Side-chain swaps in an antibody Fv directed at a TetR family regulator

The target is a TetR family transcriptional regulator from Pseudomonadota.

Target sequence: MQRVALQDKRENLQQALLRVIARDGIEQATVRNIAAEANINPAAISYAFAGKDELMMSLHLALQADVHDVITQAVKACSTIEEAIAKMAKAYFEHTVRDPDRQRAHMELTLSALARVESREIAKMQYEGYIKQLVDAVSQLDDGCISKADITAIARLGLAIMDGVIIQYLSTHNLSACKKTLNLGIALLVNHCKLLKEQ

Starting Fv, numbered sequentially along each chain: VH: QVQLVQSGAEVKKPGASVKVSCKASGYNFGWYVINWVRQAPGQGLEWMGWIIPGERDSDYAQKVQGRVTMTADTSTSTAYMDLRSLRSDDTAVYYCARPGSYDDGVFEDVWGQGTTVTVSS VL: DIVMTQTPLSLSVTPGQPASISCKSSQSVYDGKNMVYLYWYLQKPGQPPQLLIYEASNRVSGVPDRFSGSGSGTDFTLKISRVEAEDVGIYYCMQDLRFSNTFGQGTKVEIK

The predicted pose of the binder on its target:
């Protein structure tokens, strides 16, 4: 079907763009380099996408969906908020460690989106989407002991901690130190949840 | 409306240069490739090269490599093809073309009207 | 470079009769995701080429349904079910899979 062939072409170009950014950085994501990576002519990119911003947004949304899936799988068998916090944080950190260049490419896409008026909304929606997912996951495990506002604050703090740990890992490659920082962050979040429940 | 409008006909002597312009309107000029294609009298279509105007990046057919330069000015949405050291077998109609893409759900390509270049002693 | 070979190079057709043009590529014109980069153009006298068929078999909007493209692998066909006077011109197949484009030699279609 024509619709299936176009979707396959879009996915091929998304993966080619990801490989270029992950290997060489977003500054090297030219139409020539993307086309060469995908082993097609440069004109074929404009067949699949109406602009570079659309291609970059398409990849950015795909990477966000991957993060959503990592979090969803991590909480699947959890029975408590405390267990969910630990498993979500550890799963996302492992996702980063497994492919640091891919995670750096994702961060480059977020920062690139912020730099341009045409795409700033994508970065806003990304973080609002992450917060919503985390709040939904935690709320499903709460037995009514923690307010929605406090659950949201926990989710925002957890995401801030993860962003910080991830960029320190990408910058230093010090797995041991970053694991210690991650475990401290988890402990602080878990202890805060316990305190809120005792009210 | 997507349009490509080319400069007028040229008559040149062997050894001279010609610069054909192609003004684009109605689409994201910097994003889409511009192909250059020529057709000698009574002959088929011959691809000469492409340019990516927003990146000013280009590739040329081997037959014209070293004699052609393709450039673009994104502020005026105009692509240029400069062919140097002209020979009589460079006599042709020169076309610019934007490759096929979807415009409002309709797949179409766009060709300029052609520029006749005559190289004669 | 991928060489595109058209047959026949010339056709003379009685109005209302069918016409068939073959295009054979020297290499595959499919990418690794099975997208096909094969096109058919009509060039009427004194005009630039006009795209008729993209992706081997898809008609451009406004192209009459008497035109049909088919084929797979390296063998492609353009058919005109009933040739009309306005179909006169030179038909080209073209591929643009990689960094260069190549056209077939052209097939001149005339009315008897």
């Amino acid at each position: 079907m024509q619709r299936v062939a176009l979707q396959d072409k879009r996915e091929n170009l998304q993966q080619a763009l990801l490989r270029v950014i992950a290997r060489d950085g977003i500054e090297q994501a030219t139409v020539r380099n993307i086309a060469a990576e995908a082993n097609i002519n440069p004109a074929a990119i404009s067949y699949a996408f109406a602009g570079k911003d659309e291609l970059m947004m398409s990849l950015h949304l795909a990477l966000q969906a991957d993060v959503h899936d990592v979090i969803t799988q991590a909480v699947k068998a959890c029975s408590t908020i405390e267990e969910a916090i630990a498993k979500m944080a550890k799963a996302y950190f492992e996702h980063t460690v497994r492919d640091p260049d891919r995670q750096r490419a994702h961060m480059e896409l977020t920062l690139s989106a912020l730099a341009r008026v045409e795409s700033r909304e994508i970065a806003k929606m990304q973080y609002e989407g992450y917060i919503k997912q985390l709040v939904d996951a935690v709320s499903q495990l709460d037995d009514g002991c923690i307010s929605k506002a406090d659950i949201t604050a926990i989710a925002r703090l957890g995401l801030a901690i993860m962003d910080g740990v991830i960029i320190q890992y990408l910058s230093t490659h010090n797995l041991s130190a970053c694991k210690k920082t991650l475990n401290l962050g988890i402990a602080l979040l878990v202890n805060h949840c316990k305190l809120l429940k005792e009210q | 409306q997507v349009q490509l409008v080319q400069s007028g006909a040229e008559v040149k002597k062997p050894g001279a240069s010609v610069k054909v312009s192609c003004k684009a309107s109605g689409y994201n000029f910097g994003w889409y490739v511009i192909n250059w294609v020529r057709q000698a009298p009574g002959q088929g279509l011959e691809w000469m090269g492409w340019i990516i105007p927003g990146e000013r990046d280009s590739d040329y057919a081997q037959k014209v490599q070293g004699r052609v330069t393709m450039t673009a000015d994104t502020s005026t949405s105009t692509a240029y093809m400069d062919l140097r050291s002209l020979r009589s077998d460079d006599t042709a109609v020169y076309y610019c073309a934007r490759p096929g893409s979807y415009d409002d759900g309709v797949f179409e390509d766009v060709w300029g009207q052609g520029t006749t270049v005559t190289v004669s002693s | 470079d991928i060489v595109m070979t058209q047959t026949p190079l010339s056709l003379s057709v009685t109005p209302g009769q069918p016409a068939s043009i073959s295009c054979k590529s020297s290499q595959s014109v499919y990418d690794g995701k099975n997208m096909v980069y094969l096109y058919w153009y009509l060039q009427k006298p004194g005009q630039p080429p006009q795209l008729l068929i993209y992706e081997a078999s898809n008609r451009v909007s406004g192209v009459p349904d008497r035109f049909s493209g088919s084929g797979s692998g390296t063998d492609f066909t353009l058919k005109i079910s009933r040739v009309e006077a306005e179909d006169v011109g030179i038909y080209y197949c073209m591929q643009d899979l990689r960094f260069s484009n190549t056209f077939g030699q052209g097939t001149k279609v005339e009315i008897k």

All structures and effects on binding described here are computed predictions, presumably reasonable but not measured.

(1) The first variant carries heavy-chain Ile52Trp/Tyr102Phe. Ile52 initially rests against target Val31 and Pro42, while Tyr102 contacts target Tyr47 and hydrogen-bonds to Gln2. In predicted binding, the starting design has a large advantage and remains the current lead. The variant cannot be placed reliably on the target, so contacts neither explain the loss nor assign it to either swap.

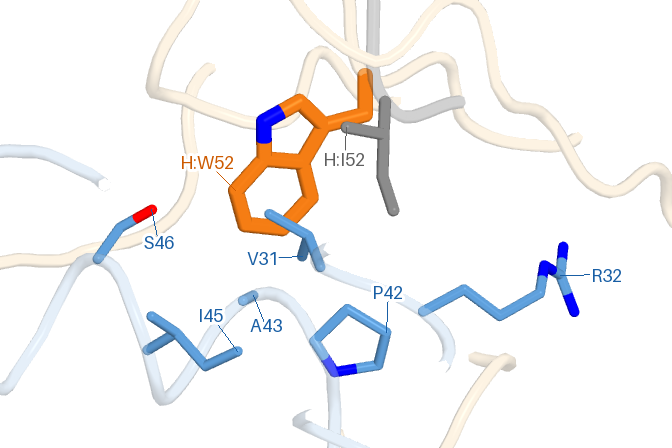
Heavy-chain Ile52Trp, with the old side chain gray, the new one orange, and target residues including Val31 and Pro42 blue. The close-ups each come from a single predicted structure, whose polar contacts are dashed; the text counts only contacts that most of the models share.

(2) Heavy-chain Tyr102Leu replaces the ring that reaches target Gln2 and Tyr47. Neither this variant nor the current lead is predicted to be the better binder, and the lead stands. Leucine only grazes target Leu6 and Tyr47, which suggests that the hydrogen bond to Gln2 is dispensable.

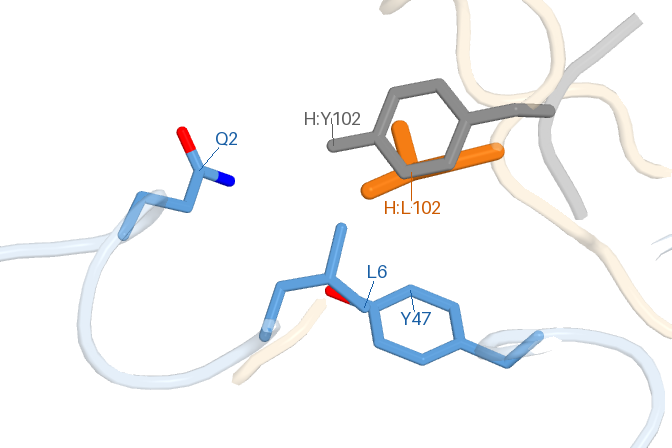
Heavy-chain Tyr102Leu beside target Gln2, Leu6 and Tyr47.

(3) Heavy-chain Tyr102Ala/light-chain Phe99Glu removes the same tyrosine and a phenylalanine lying against target Ala35, Ala36 and Pro42. Adding this pair is expected to tighten binding, and the variant becomes the current lead. Ala102 contacts target Tyr47 and Ala48 and forms a backbone hydrogen bond with Ser46, while Glu99 merely brushes target Arg32 and Asn41. The heavy-chain Gly100 backbone also bonds to target Ser46, and light-chain Glu55 gains a salt bridge with target Lys9. A smaller side chain may let CDR-H3 settle closer, although neither swap can be credited alone.

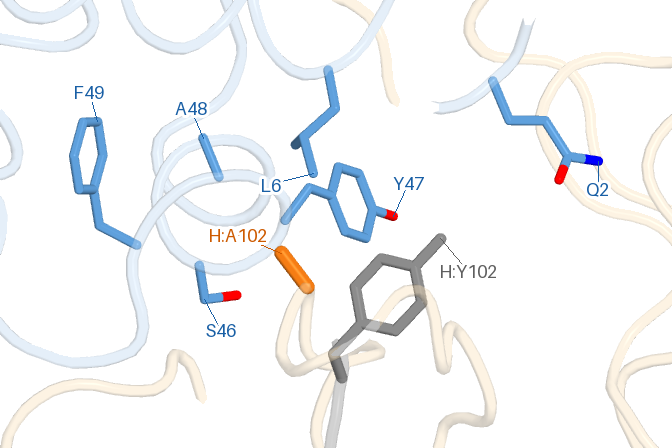
Heavy-chain Tyr102Ala near target Ser46, Tyr47 and Ala48.

(4) Heavy-chain Ile52Tyr/light-chain Leu97Tyr alters an isoleucine touching target Val31 and a leucine whose backbone bonds to that of target Asn41. The model suggests that the pair hinders recognition, and it is dropped. Tyr52 still meets target Val31, but Tyr97 loses the backbone bond and only skims target Asn39. Both CDR-H3 bonds to target Ser46 also disappear, perhaps because the added bulk shifts the binder.

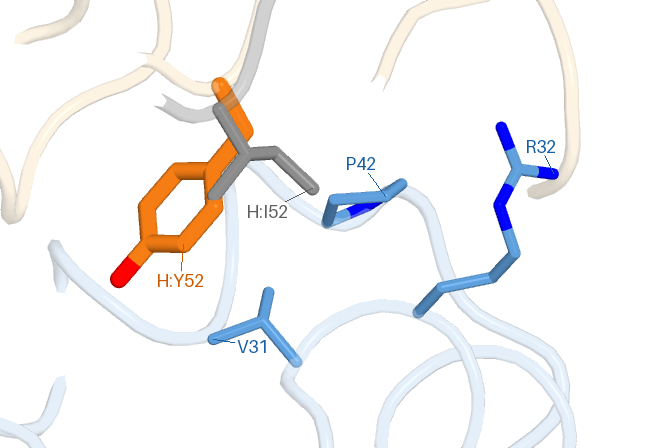
Heavy-chain Ile52Tyr with target Val31, Arg32 and Pro42.

(5) Light-chain Leu97Arg puts a positive charge at the CDR-L3 position bonded to target Asn41. The predicted effect on binding is negligible, leaving the lead unchanged. Arginine makes only glancing contact with target Asn39 and Asn41, and light-chain Asn101 loses its bond to the latter. The charge apparently finds no partner.

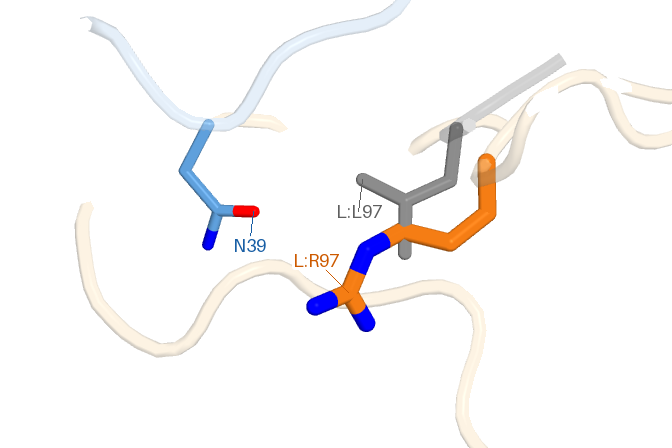
Light-chain Leu97Arg beside target Asn39.

(6) Heavy-chain Asp104Tyr changes a CDR-H3 residue with no persistent target contact. With it, the modelled binder holds the target about as firmly, and the lead is retained. Tyrosine reaches target Ala50, but heavy-chain Ala102 loses its contact with target Ala48 and its bond to Ser46. Gain and loss may cancel, or both may matter little.

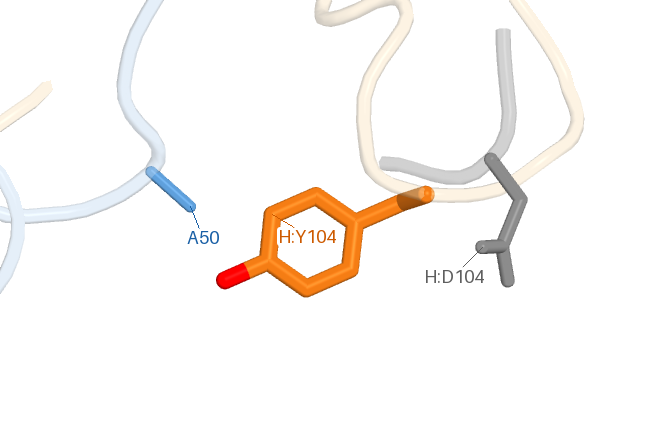
Heavy-chain Asp104Tyr near target Ala50, with the old binder superimposed on the new pose.

(7) Light-chain Leu97Val shortens the residue whose backbone pairs with target Asn41. Against the current lead, predicted binding is roughly tied, so leucine stays. Valine lightly touches target Asn39, Ile40 and Asn41. Since arginine is also tolerated, this side chain probably contributes little. That casts suspicion on heavy-chain Ile52Tyr in variant 4, without clearing its companion swap.

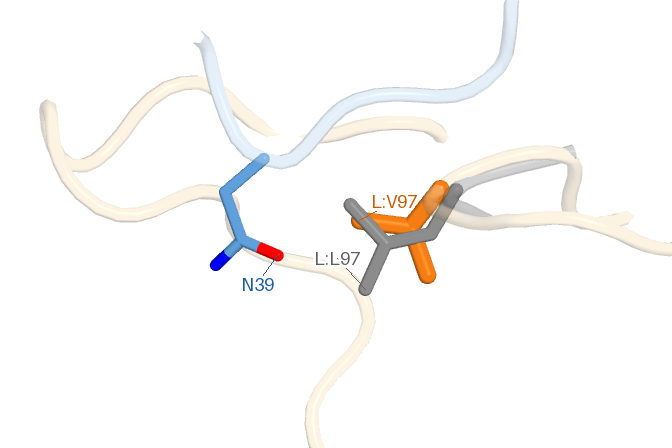
Light-chain Leu97Val beside target Asn39.

(8) Heavy-chain Trp31Leu replaces a CDR-H1 indole that lies among target Val31, Ile45 and Phe49 through Lys52 and hydrogen-bonds to the Phe49 backbone. Of the two designs, the current lead is predicted to bind far better and is kept. Leucine contacts only target Asp53, and despite new packing elsewhere, light-chain Asp96 loses its backbone bond to target Asn41. The likely cause is that leucine offers neither the indole's broad face nor its hydrogen-bond donor.

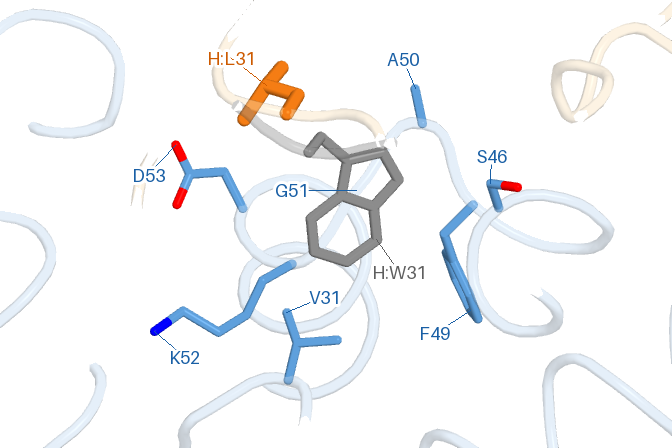
Heavy-chain Trp31Leu with target Val31, Phe49, Lys52 and Asp53.

(9) Heavy-chain Pro99Ala changes a CDR-H3 residue resting on target Ala43. The swap should, by prediction, make binding tighter, and it joins the current lead. Alanine keeps that contact, while heavy-chain Ala102 gives up its bond to target Ser46 and its packing against Ala48. These contacts do not explain the gain; release of proline's backbone constraint is one possibility.

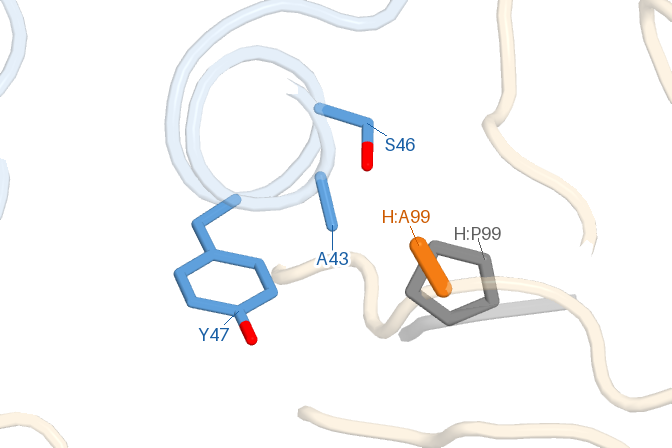
Heavy-chain Pro99Ala near target Ala43, Ser46 and Tyr47.

(10) Heavy-chain Trp31Tyr/Gly100Trp exchanges the indole bonded to target Phe49 and the glycine whose backbone bonds to target Ser46. The model suggests that this greatly hinders recognition, and neither swap is kept. Tyr31 touches target Gly51 and bonds to Asp53 instead of Phe49. Trp100 keeps its backbone bond and leans on target Tyr47, which loses its packing with heavy-chain Phe107 and its bond to light-chain Tyr39. Loss of the original indole, crowding by the new one, or both could be responsible.

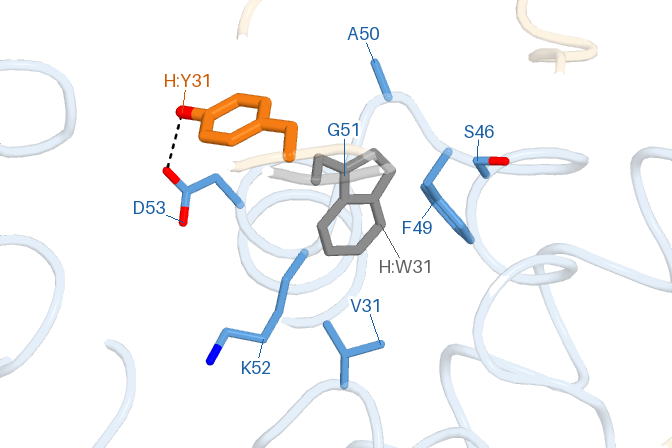
Heavy-chain Trp31Tyr with target Phe49, Gly51 and Asp53.

(11) Heavy-chain Trp50Gln replaces a CDR-H2 ring lying against target Pro42. The computed effect on binding is favorable, making this variant the current lead. Glutamine hydrogen-bonds to target Asn41, heavy-chain Ile52 gains contact with target Arg32 and Pro42, and heavy-chain Glu55 bonds to that arginine's backbone. A salt bridge to target Lys52 and some other Arg32 contacts are lost. The smaller amide plausibly suits the nearby asparagine while letting the loop repack.

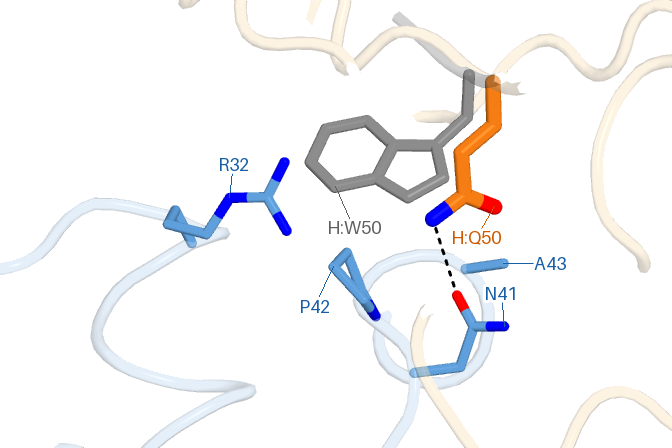
Heavy-chain Trp50Gln among target Arg32, Asn41 and Pro42.

(12) Heavy-chain Asp103Val removes a CDR-H3 charge that has no stable partner on the target. The resulting binder is predicted to hold the target about as firmly, so the lead stands. Valine meets target Phe49 and Ala50, and heavy-chain Ser101 bonds to the target Ser46 backbone. As at neighboring position 104, added packing seems to bring little.

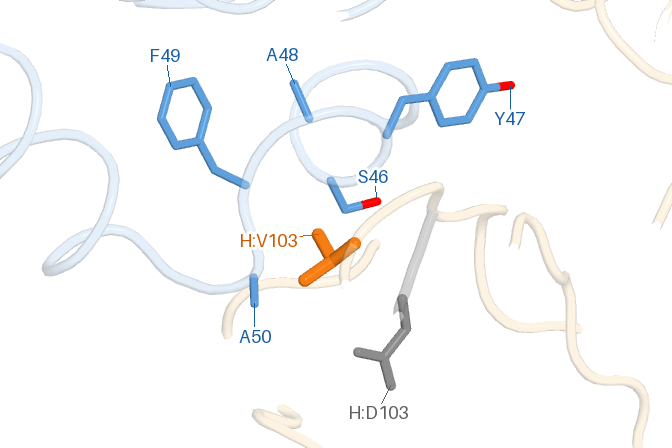
Heavy-chain Asp103Val near target Ser46, Phe49 and Ala50.

(13) Heavy-chain Tyr32Trp/light-chain Arg98Gln changes a tyrosine touching target Ser46 and an arginine whose backbone bonds to target Asn41. In predicted binding, the current lead has a large advantage and remains in place. Both new residues preserve those contacts, but heavy-chain Ala99 leaves target Ala43 and heavy-chain Gly100 loses its bond to target Ser46. The larger ring may displace CDR-H3, although the two swaps are not tested separately.

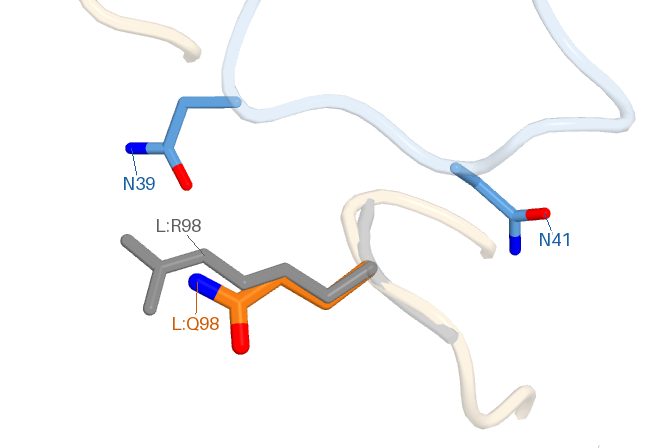
Light-chain Arg98Gln beside target Asn39 and Asn41.

(14) Light-chain Tyr39Val/Asn58Asp replaces a tyrosine that contacts and hydrogen-bonds to target Tyr47, and an asparagine with no lasting contact in the current lead. Neither design emerges as the better predicted binder, and the pair is not adopted. Val39 loses touch with the target, whereas Asp58 forms a salt bridge with target Arg3, possibly in compensation.

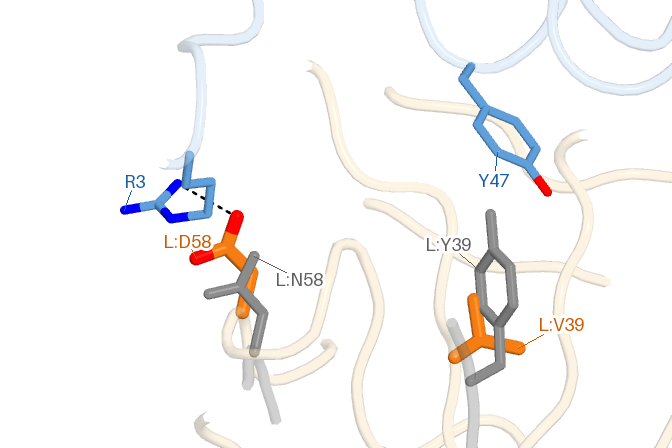
Light-chain Tyr39Val/Asn58Asp with target Arg3 and Tyr47.

The best design overall is variant 11, which combines heavy-chain Trp50Gln/Pro99Ala/Tyr102Ala with light-chain Phe99Glu. Its interface is modelled with confidence, and it is predicted to bind far better than the starting Fv.

Final sequence: VH: QVQLVQSGAEVKKPGASVKVSCKASGYNFGWYVINWVRQAPGQGLEWMGQIIPGERDSDYAQKVQGRVTMTADTSTSTAYMDLRSLRSDDTAVYYCARAGSADDGVFEDVWGQGTTVTVSS VL: DIVMTQTPLSLSVTPGQPASISCKSSQSVYDGKNMVYLYWYLQKPGQPPQLLIYEASNRVSGVPDRFSGSGSGTDFTLKISRVEAEDVGIYYCMQDLRESNTFGQGTKVEIK

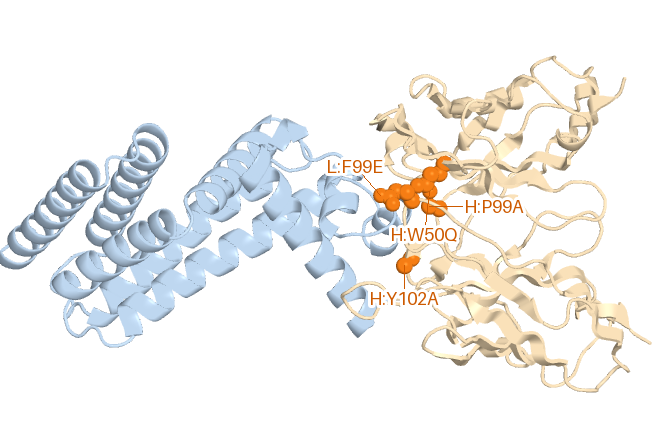
The final complex, with the target pale blue, the binder pale orange, and side chains that differ from the start as orange spheres.

The predictions favor a binder that grips target Val31, Arg32 and the stretch from Asn41 to Lys52. On the heavy chain, this means tryptophan at 31 for broad packing and a bond to the target Phe49 backbone, a polar glutamine at 50 facing target Asn41, and probably a compact aliphatic residue at 52. Small residues appear to suit heavy-chain 99, 100 and 102, beside the target's Ala43 to Tyr47 helix. Heavy-chain Asp57 and Asp59 pair with target Arg32, and light-chain Glu55 with target Lys9, although none of these acids is varied. Light-chain residues 96 to 98 engage target Asn41 through their backbones, with some side-chain freedom at 97.

The predictions disfavor replacing heavy-chain Trp31 and, on the weaker evidence of paired swaps, introducing larger aromatic residues at heavy-chain 32, 52 or 100. Extra hydrophobic contact from heavy-chain 103 or 104 brings no expected benefit.